# Nanobody mutations at an interface with RsmD

The target was the 16S rRNA (guanine(966)-N(2))-methyltransferase RsmD from unclassified Candidatus Omnitrophota.

Target sequence: MRILSGELKGRNILSLQGIRPVSERVRKSCFDILGSQVKDKKILDLFAGSGSLGFEAISRGGRECVFIDSQRRVLSVVEKNISCLGLELKTRAYLKDSFQAVKDFSMAKASFDLVFLDPPYYRGMLTKSLQQLGEYDIVSPSGYLVAFCYQKDPFVDEIGGFSLLVNKNYGQTLLLIYRKD

Starting nanobody, numbered sequentially along the chain: QVQLQESGGGLVQAGGSLRLSCAASGNLRILLVVGWYRQAPGKERELVASINDRGITDYADSVKGRFTISRDNAKNTVYLQMNSLKPEDTAVYYCAARGKEGKVLNPYDYYNSVYWGQGTQVTVSS

This is the structural model for those sequences.
């Protein structure tokens, strides 16, 4: 798959068999909606997969990105992409459970302006993530959460100190964008 | 342990050139990436240029076409060639590096994952 816009436009992102990234159509639409909100932002990609969301954000002018994935073979692909793109001083990759990573960041007093949530499609995973992000205060004031889930997954307009701004349906995928109150 | 020592800073007239050097006390090949940051008074450090162990470079937009980063593994040194200097390039320039091995980056230790030099002043007069 490839980066769609910005400084790295047209560059390839290595992926791993069995991991399905957000489609180019959905990714394009997501970043068209975000617009200039990406520029100079500290980004967290909590369920990184191939890292396509985080790399697109960096290409479009994001300041830095942290990638989290709990699977060694998945994170190794992210690390390879970082090396091939020359992004080692703008990015970090951590092998960690995403919920533990949020706690660790809170203890370190880390703050992120833009958080991507593309968790495995298990019931309640999105709700649990939003509640935790409200509890552990790692999202900057007026920061954004960008979530992807199945169209049948339940969601609410308000949770964890976040308010829903965008609900866009792409068939089997919903894009939800929340802002920190 | 890696120690980084910058040199080559100084006063230069606008339009001039300087070459910064960053000497590493260890084997440069153990470093995943080496880069240059700069910090003007009252501003945050910003990444200027980096070169990884594959030779892939990254530059800030403000310096593209004017600055060139390179590495000489035989001399354990990374260079920043700065051409067509402008007064806004005035800053303290810091060498920074990250190692290939033992990167157990607990998010709690986030800021300790990079080795920093002491800095060298670059002043560009109008």
């Amino acid at each position: 798959m490839r980066i769609l816009s910005g400084e790295l436009k047209g560059r390839n992102i290595l992926s791993l068999q069995g991991i399905r990234p957000v489609s180019e159509r959905v990714r394009k639409s997501c970043f068209d909606i975000l617009g200039s909100q990406v520029k100079d932002k500290k980004i967290l990609d909590l369920f990184a997969g191939s890292g396509s969301l985080g790399f697109e954000a960096i290409s479009r002018g994001g300041r830095e990105c942290v990638f989290i994935d709990s699977q060694r073979r998945v994170l190794s692909v992210v690390e390879k992409n970082i090396s091939c793109l020359g992004l080692e001083l703008k990015t970090r990759a951590y092998l960690k459970d995403s919920f533990q990573a949020v706690k660790d960041f809170s203890m370190a007093k880390a703050s992120f302006d833009l958080v991507f949530l593309d968790p495995p499609y298990y019931r309640g995973m999105l709700t649990k993530s939003l509640q935790q992000l409200g509890e552990y205060d790692i999202v900057s004031p007026s920061g954004y959460l960008v979530a992807f889930c199945y169209q049948k997954d339940p969601f609410v307009d308000e949770i964890g100190g976040f308010s829903l701004l965008v609900n866009k349906n792409y068939g089997q995928t919903l894009l939800l964008i929340y802002r920190k109150d | 342990q890696v120690q980084l020592q910058e040199s080559g800073g100084g006063l230069v007239q606008a339009g001039g050139s300087l070459r910064l050097s960053c000497a590493a006390s260890g084997n440069l090949r153990i470093l995943l990436v080496v880069g240059w940051y700069r910090q003007a008074p009252g501003k945050e450090r910003e990444l200027v240029a980096s070169i990884n162990d594959r030779g892939i470079t990254d530059y800030a937009d403000s310096v593209k076409g004017r600055f060139t980063i390179s590495r000489d593994n035989a001399k354990n040194t990374v260079y920043l060639q700065m051409n067509s200097l402008k007064p806004e390039d005035t800053a303290v320039y810091y060498c920074a590096a990250r190692g290939k091995e033992g990167k157990v980056l607990n998010p709690y230790d986030y800021y300790n994952s990079v080795y920093w030099g002491q800095g060298t002043q670059v002043t560009v007069s109008s």

All structures were computed, and each binding outcome was predicted from a modelled interface rather than measured.

## 1. R98->L

With R98->L, the binder was predicted to hold the target far less firmly. In CDR3, R98 had hydrogen-bonded to the backbone of target E88 and lain against target R92 despite their like charges. Leucine gave no reliable binding pose, perhaps because it lacks a long, positively charged hydrogen-bond donor.

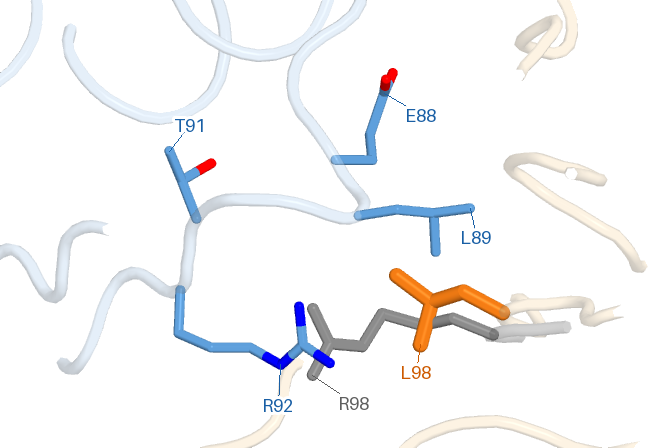
R98->L, with the old side chain in gray, the new in orange, and target E88, L89, T91 and R92 in blue. These views use one predicted model apiece and draw its polar contacts as dashes; a bond that most other predictions lack is treated as absent in the text.

## 2. N52->Y + D58->W + Y108->V + Y110->K

For N52->Y + D58->W + Y108->V + Y110->K, predicted binding was much lower. In CDR2, N52 had hydrogen-bonded to target S83 and E88, and D58 had formed a salt bridge with target K90. The CDR3 tyrosines had contacted target M107, R92 and Y94. The candidate could not be placed reliably, and no single mutation could be blamed.

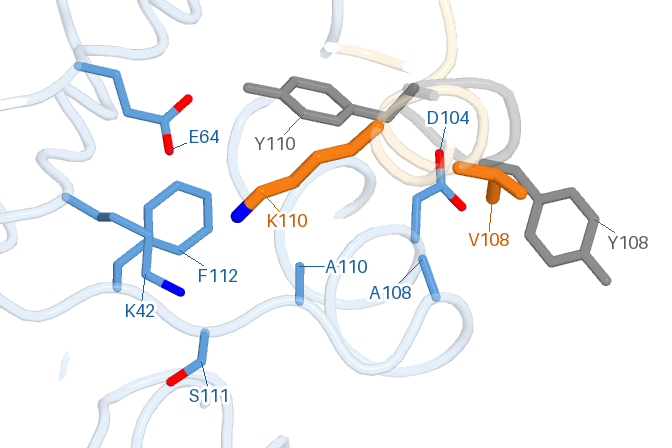
Y110->K and Y108->V, with target E64, D104, A108 and F112.

## 3. V34->M + N52->I

The V34->M + N52->I candidate had far weaker modelled binding than the best design so far. V34 in CDR1 had only grazed target L89, whereas N52 had supplied hydrogen bonds that an isoleucine side chain cannot make. That loss may have mattered, but the new pose was uncertain and the mutations were not separated.

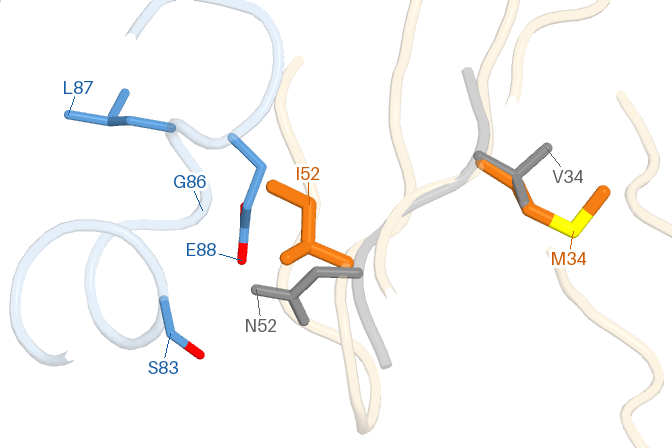
N52->I and V34->M laid onto the earlier pose, with target S83, G86, L87 and E88.

## 4. L32->H + R98->V + P107->V + S113->E

Versus the best design so far, L32->H + R98->V + P107->V + S113->E was predicted to bind far worse. Binder L32 and R98 had engaged target E88, P107 had rested on target Y94, D104 and F105, and binder S113 had brushed target R92. No dependable pose showed which of these CDR1 and CDR3 changes mattered.

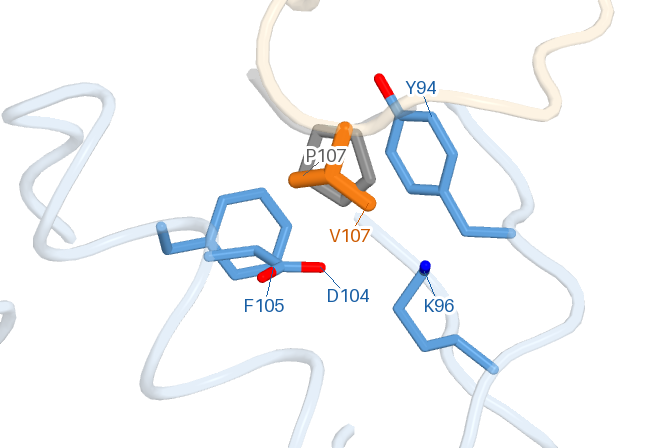
P107->V, with target Y94, K96, D104 and F105.

## 5. V33->W + I56->L

With V33->W + I56->L, the modelled binder held the target much less firmly. V33 in CDR1 had sat against target E88 and L89, and I56 in CDR2 against target C84 and G86. Tryptophan may have been too bulky, although the unresolved pose and second mutation left this open.

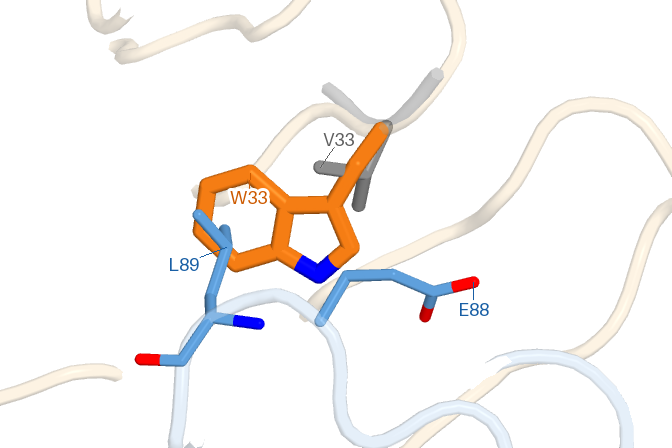
V33->W laid onto the earlier pose, with target E88 and L89.

## 6. G35->T

For G35->T, computed binding was far lower. This CDR1 glycine had made only marginal contact with target L89. Threonine yielded no trustworthy pose, suggesting little room for a branched side chain there.

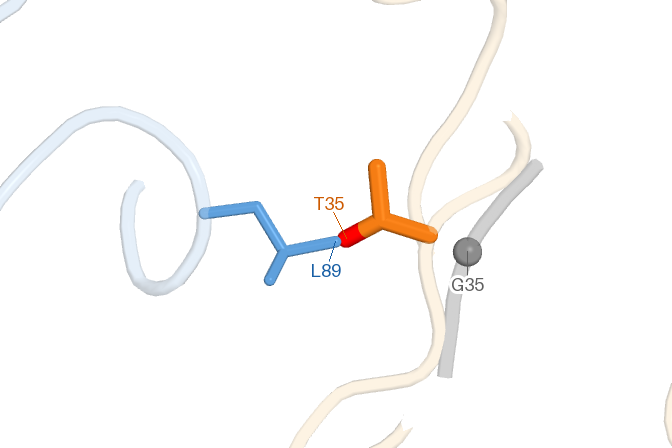
G35->T laid onto the earlier pose, with target L89.

## 7. R54->K + L105->F

Predicted binding of the R54->K + L105->F candidate was far stronger than that of the best design so far. In CDR2, R54 had skimmed target S83 and C84, whereas K54 hydrogen-bonded to S83. In CDR3, L105 had lacked a stable contact, but phenylalanine lay against target Y94, K96, A101, D104 and F105. Its ring plausibly suited this partly aromatic patch, though neither mutation was tested alone. Both were carried forward.

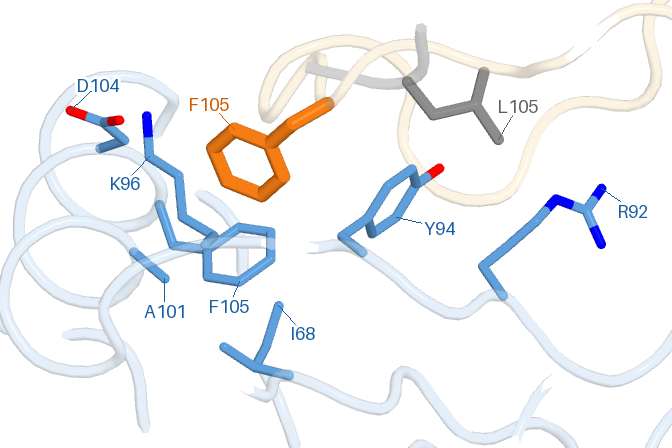
L105->F, with target Y94, K96, A101, D104 and F105.

## 8. N52->D + Y108->L

Versus the best design so far, N52->D + Y108->L was expected to bind much worse. Aspartate replaced the hydrogen-bond donor of binder N52 with a negative charge that target E88 could repel. Binder Y108 had by now been resting on target A108. The new contacts could not be established, nor either mutation's share of the loss.

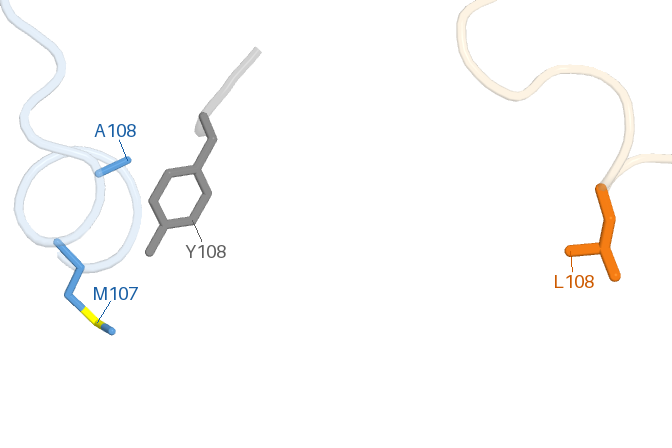
Y108->L laid onto the earlier pose, with target M107 and A108.

## 9. V33->H + K103->L

With V33->H + K103->L, the predicted hold on the target was far weaker. K103 in CDR3 had scarcely reached target Y94, while binder V33 had fitted against target E88 and L89. The larger, more polar histidine may have disturbed that fit, but its effect was not isolated and no credible pose emerged.

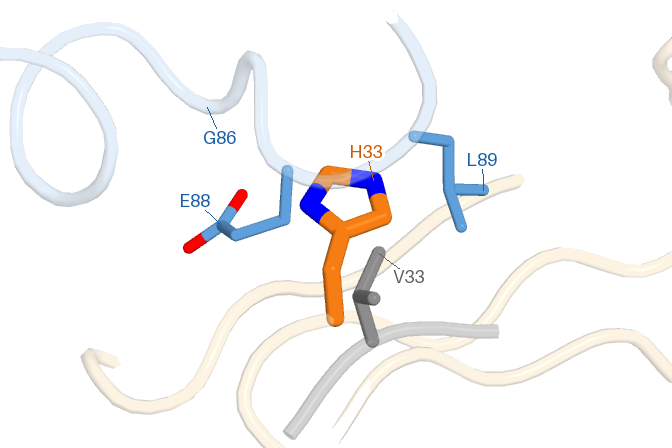
V33->H, with target G86, E88 and L89.

## 10. V33->R

For V33->R, modelled binding was much lower. Although arginine might have paired with target E88, the binder found no convincing position. Together with the tryptophan and histidine candidates, this suggested that the site beside target L89 preferred a compact, nonpolar residue.

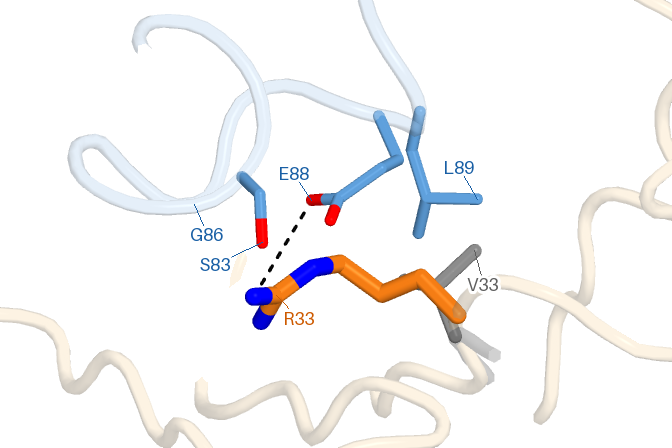
V33->R, with target S83, G86, E88 and L89.

## 11. P107->A

The P107->A candidate showed far weaker predicted binding than the best design so far. Proline had contacted target D104, F105 and A108; alanine kept the first two and exchanged A108 for target Y94. So small a change in contacts did not explain the loss. Proline's rigidity may have helped to shape CDR3.

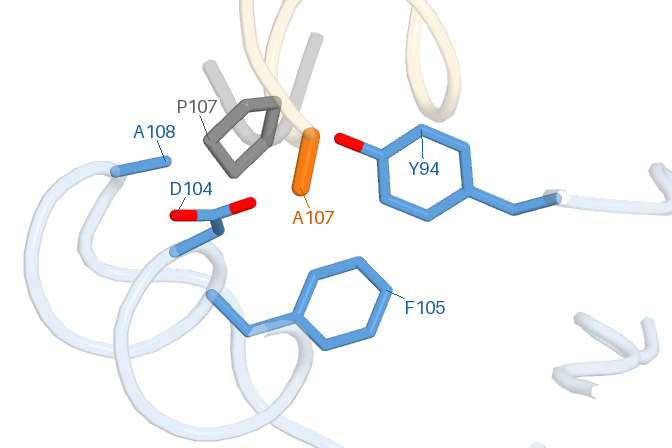
P107->A, with target Y94, D104, F105 and A108.

## 12. Y110->F

Versus the best design so far, Y110->F was predicted to bind better, and it was kept. The CDR3 tyrosine had lain against target V66, F105, A110 and F112. Phenylalanine instead met target E64, V66, K90, T91 and R92, with a backbone hydrogen bond to R92. Removing the hydroxyl may have let the ring settle against the target's strands.

Elsewhere, binder Y111 gained a hydrogen bond to target E64. Binder K64 lost its salt bridge with target E7, and binder D58 came near that similarly charged residue.

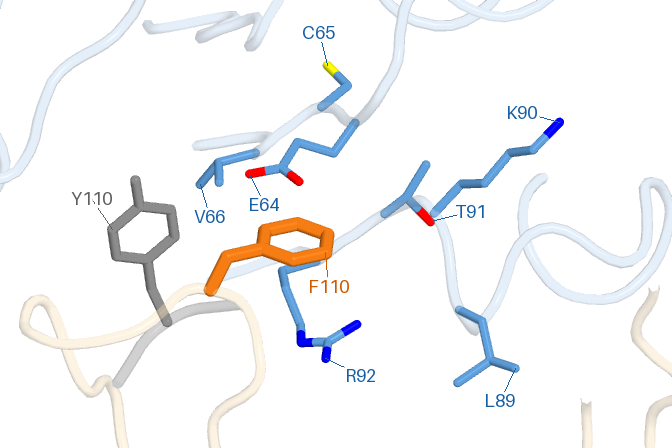
Y110->F, with target E64, V66, K90, T91 and R92.

## 13. R98->E + F110->Q + Y111->R + N112->D

With R98->E + F110->Q + Y111->R + N112->D, the binder was computed to hold the target far less firmly. N112 had made no lasting contact, but the other three CDR3 residues had engaged target E88, R92 and E64. Reversing a charge and removing two aromatic rings probably disrupted this group, although the pose was too uncertain to tell.

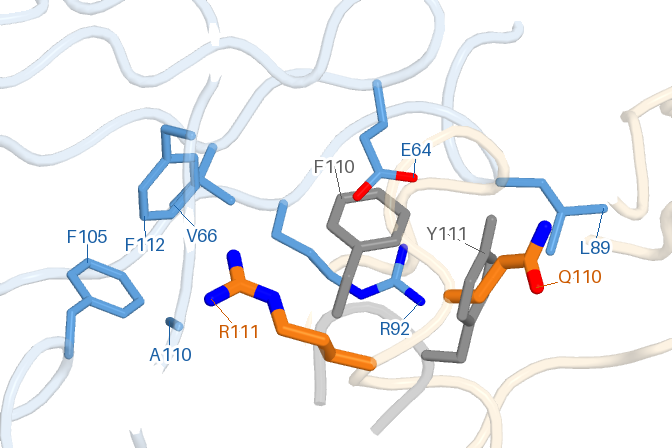
F110->Q and Y111->R laid onto the earlier pose, with target E64, V66, L89 and R92.

## 14. D58->Y + F105->M + Y108->N + S113->D

For D58->Y + F105->M + Y108->N + S113->D, predicted binding was higher, and all four mutations were retained. Binder D58 had paired with target K90 but sat near the acidic target E7. Tyrosine removed that charge conflict, hydrogen-bonded to E7 and lay against target L87 and K90. Binder D61 and K64 also gained backbone-mediated hydrogen bonds with target E7.

In CDR3, D113 formed a salt bridge with target R92, where serine had made no consistent contact. Binder M105 kept the phenylalanine's partners except target A101, and binder N108 still touched target A108. The new polar contacts offered a plausible explanation, but no mutation could be credited individually.

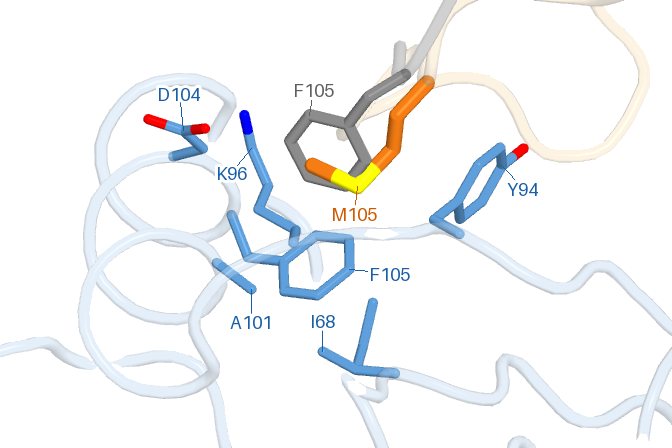
F105->M, with target Y94, K96, A101, D104 and F105.

## 15. R98->K

Modelled binding of the R98->K candidate was about on par with that of the best design so far. Like arginine, lysine hydrogen-bonded to the backbone of target E88 and contacted target L89 and R92. Either long, positively charged donor apparently sufficed. Arginine was retained.

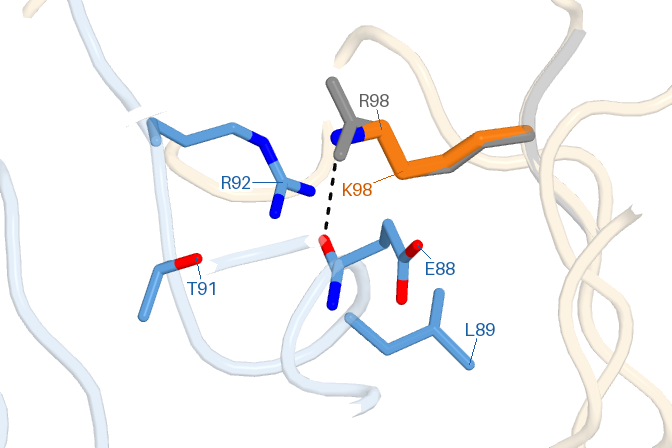
R98->K, with target E88, L89, T91 and R92.

## 16. V33->H + S50->L + I56->S + R98->Q

Versus the best design so far, V33->H + S50->L + I56->S + R98->Q was predicted to bind far worse. Binder V33 and R98 had contacted target E88 and L89; in CDR2, S50 had grazed target G86 and L89, and I56 had met target C84. With no reliable pose, lost packing, lost charge and crowding could not be distinguished.

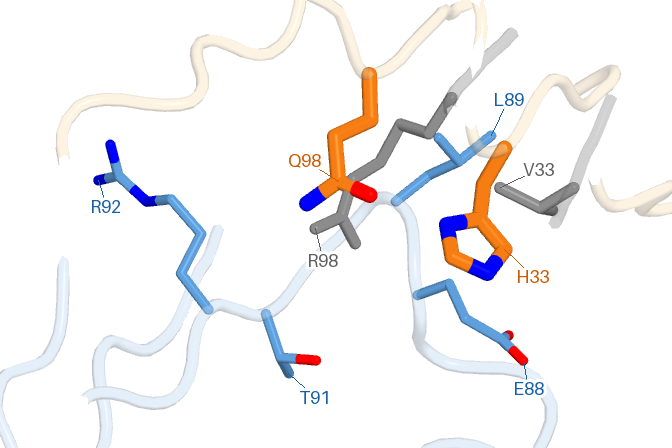
R98->Q and V33->H, with target E88, L89, T91 and R92.

## 17. N52->W

With N52->W, the binder was expected to hold the target much less firmly. Tryptophan still hydrogen-bonded to target S83 and E88 and also reached I82, but the pose shifted. Binder L47, S50 and Y58 gained contacts with target G86, E88 and L85, respectively. However, binder L32 left target E88, and binder V33 and Y37 lost their respective packing and hydrogen bond with target L89. The large ring seemed to displace contacts worth more than those it added.

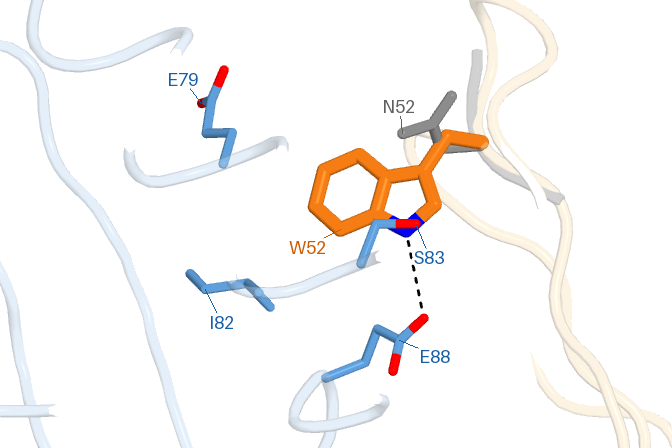
N52->W, with the old binder laid onto the new pose beside target E79, I82, S83 and E88.

## 18. N52->H + F110->Y

For N52->H + F110->Y, computed binding was far lower. Histidine may have failed to reproduce the asparagine's hydrogen bonds to target S83 and E88, while tyrosine reversed the favorable mutation of candidate 12. The pose was indeterminate, and the two effects were not separated.

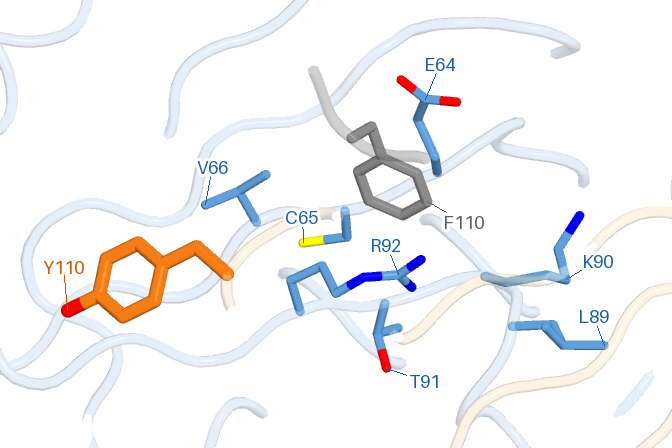
F110->Y laid onto the earlier pose, with target E64, V66, K90, T91 and R92.

## The best design and what the predictions favored

Candidate 14 was the best overall, with a confidently modelled interface and far better predicted binding than the start. It carried R54->K + D58->Y + L105->M + Y108->N + Y110->F + S113->D.

Final sequence: QVQLQESGGGLVQAGGSLRLSCAASGNLRILLVVGWYRQAPGKERELVASINDKGITYYADSVKGRFTISRDNAKNTVYLQMNSLKPEDTAVYYCAARGKEGKVMNPNDFYNDVYWGQGTQVTVSS

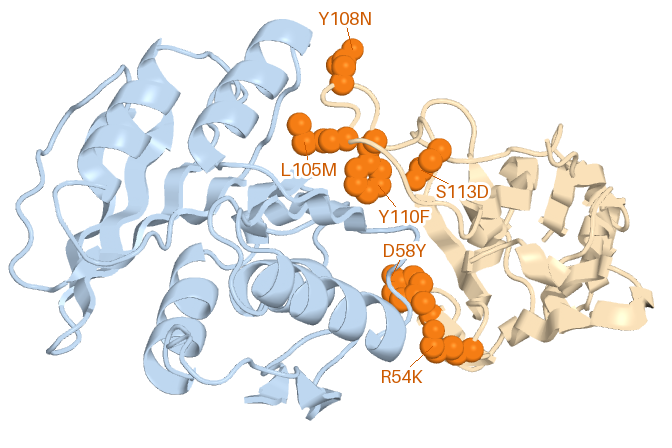
The final complex, with the target in pale blue, the binder in pale orange and side chains that differ from the start as orange spheres.

The predictions favored a close fit around target E88 and L89: compact valine at binder position 33, glycine at 35, asparagine at 52, and arginine or lysine at 98. In CDR3, they preferred proline at 107 against the helix bearing target D104, and phenylalanine at 110 against the target's strands. Framework residues Y37, E44 and L47 added contacts with target L89, R63 and K90, but were never varied.

Support for lysine at binder position 54, tyrosine at 58, phenylalanine or methionine at 105, and aspartate at 113 came only from combined mutations. The predictions argued against enlarging binder positions 33, 35 or 52, removing the positive charge at 98, or replacing the proline at 107.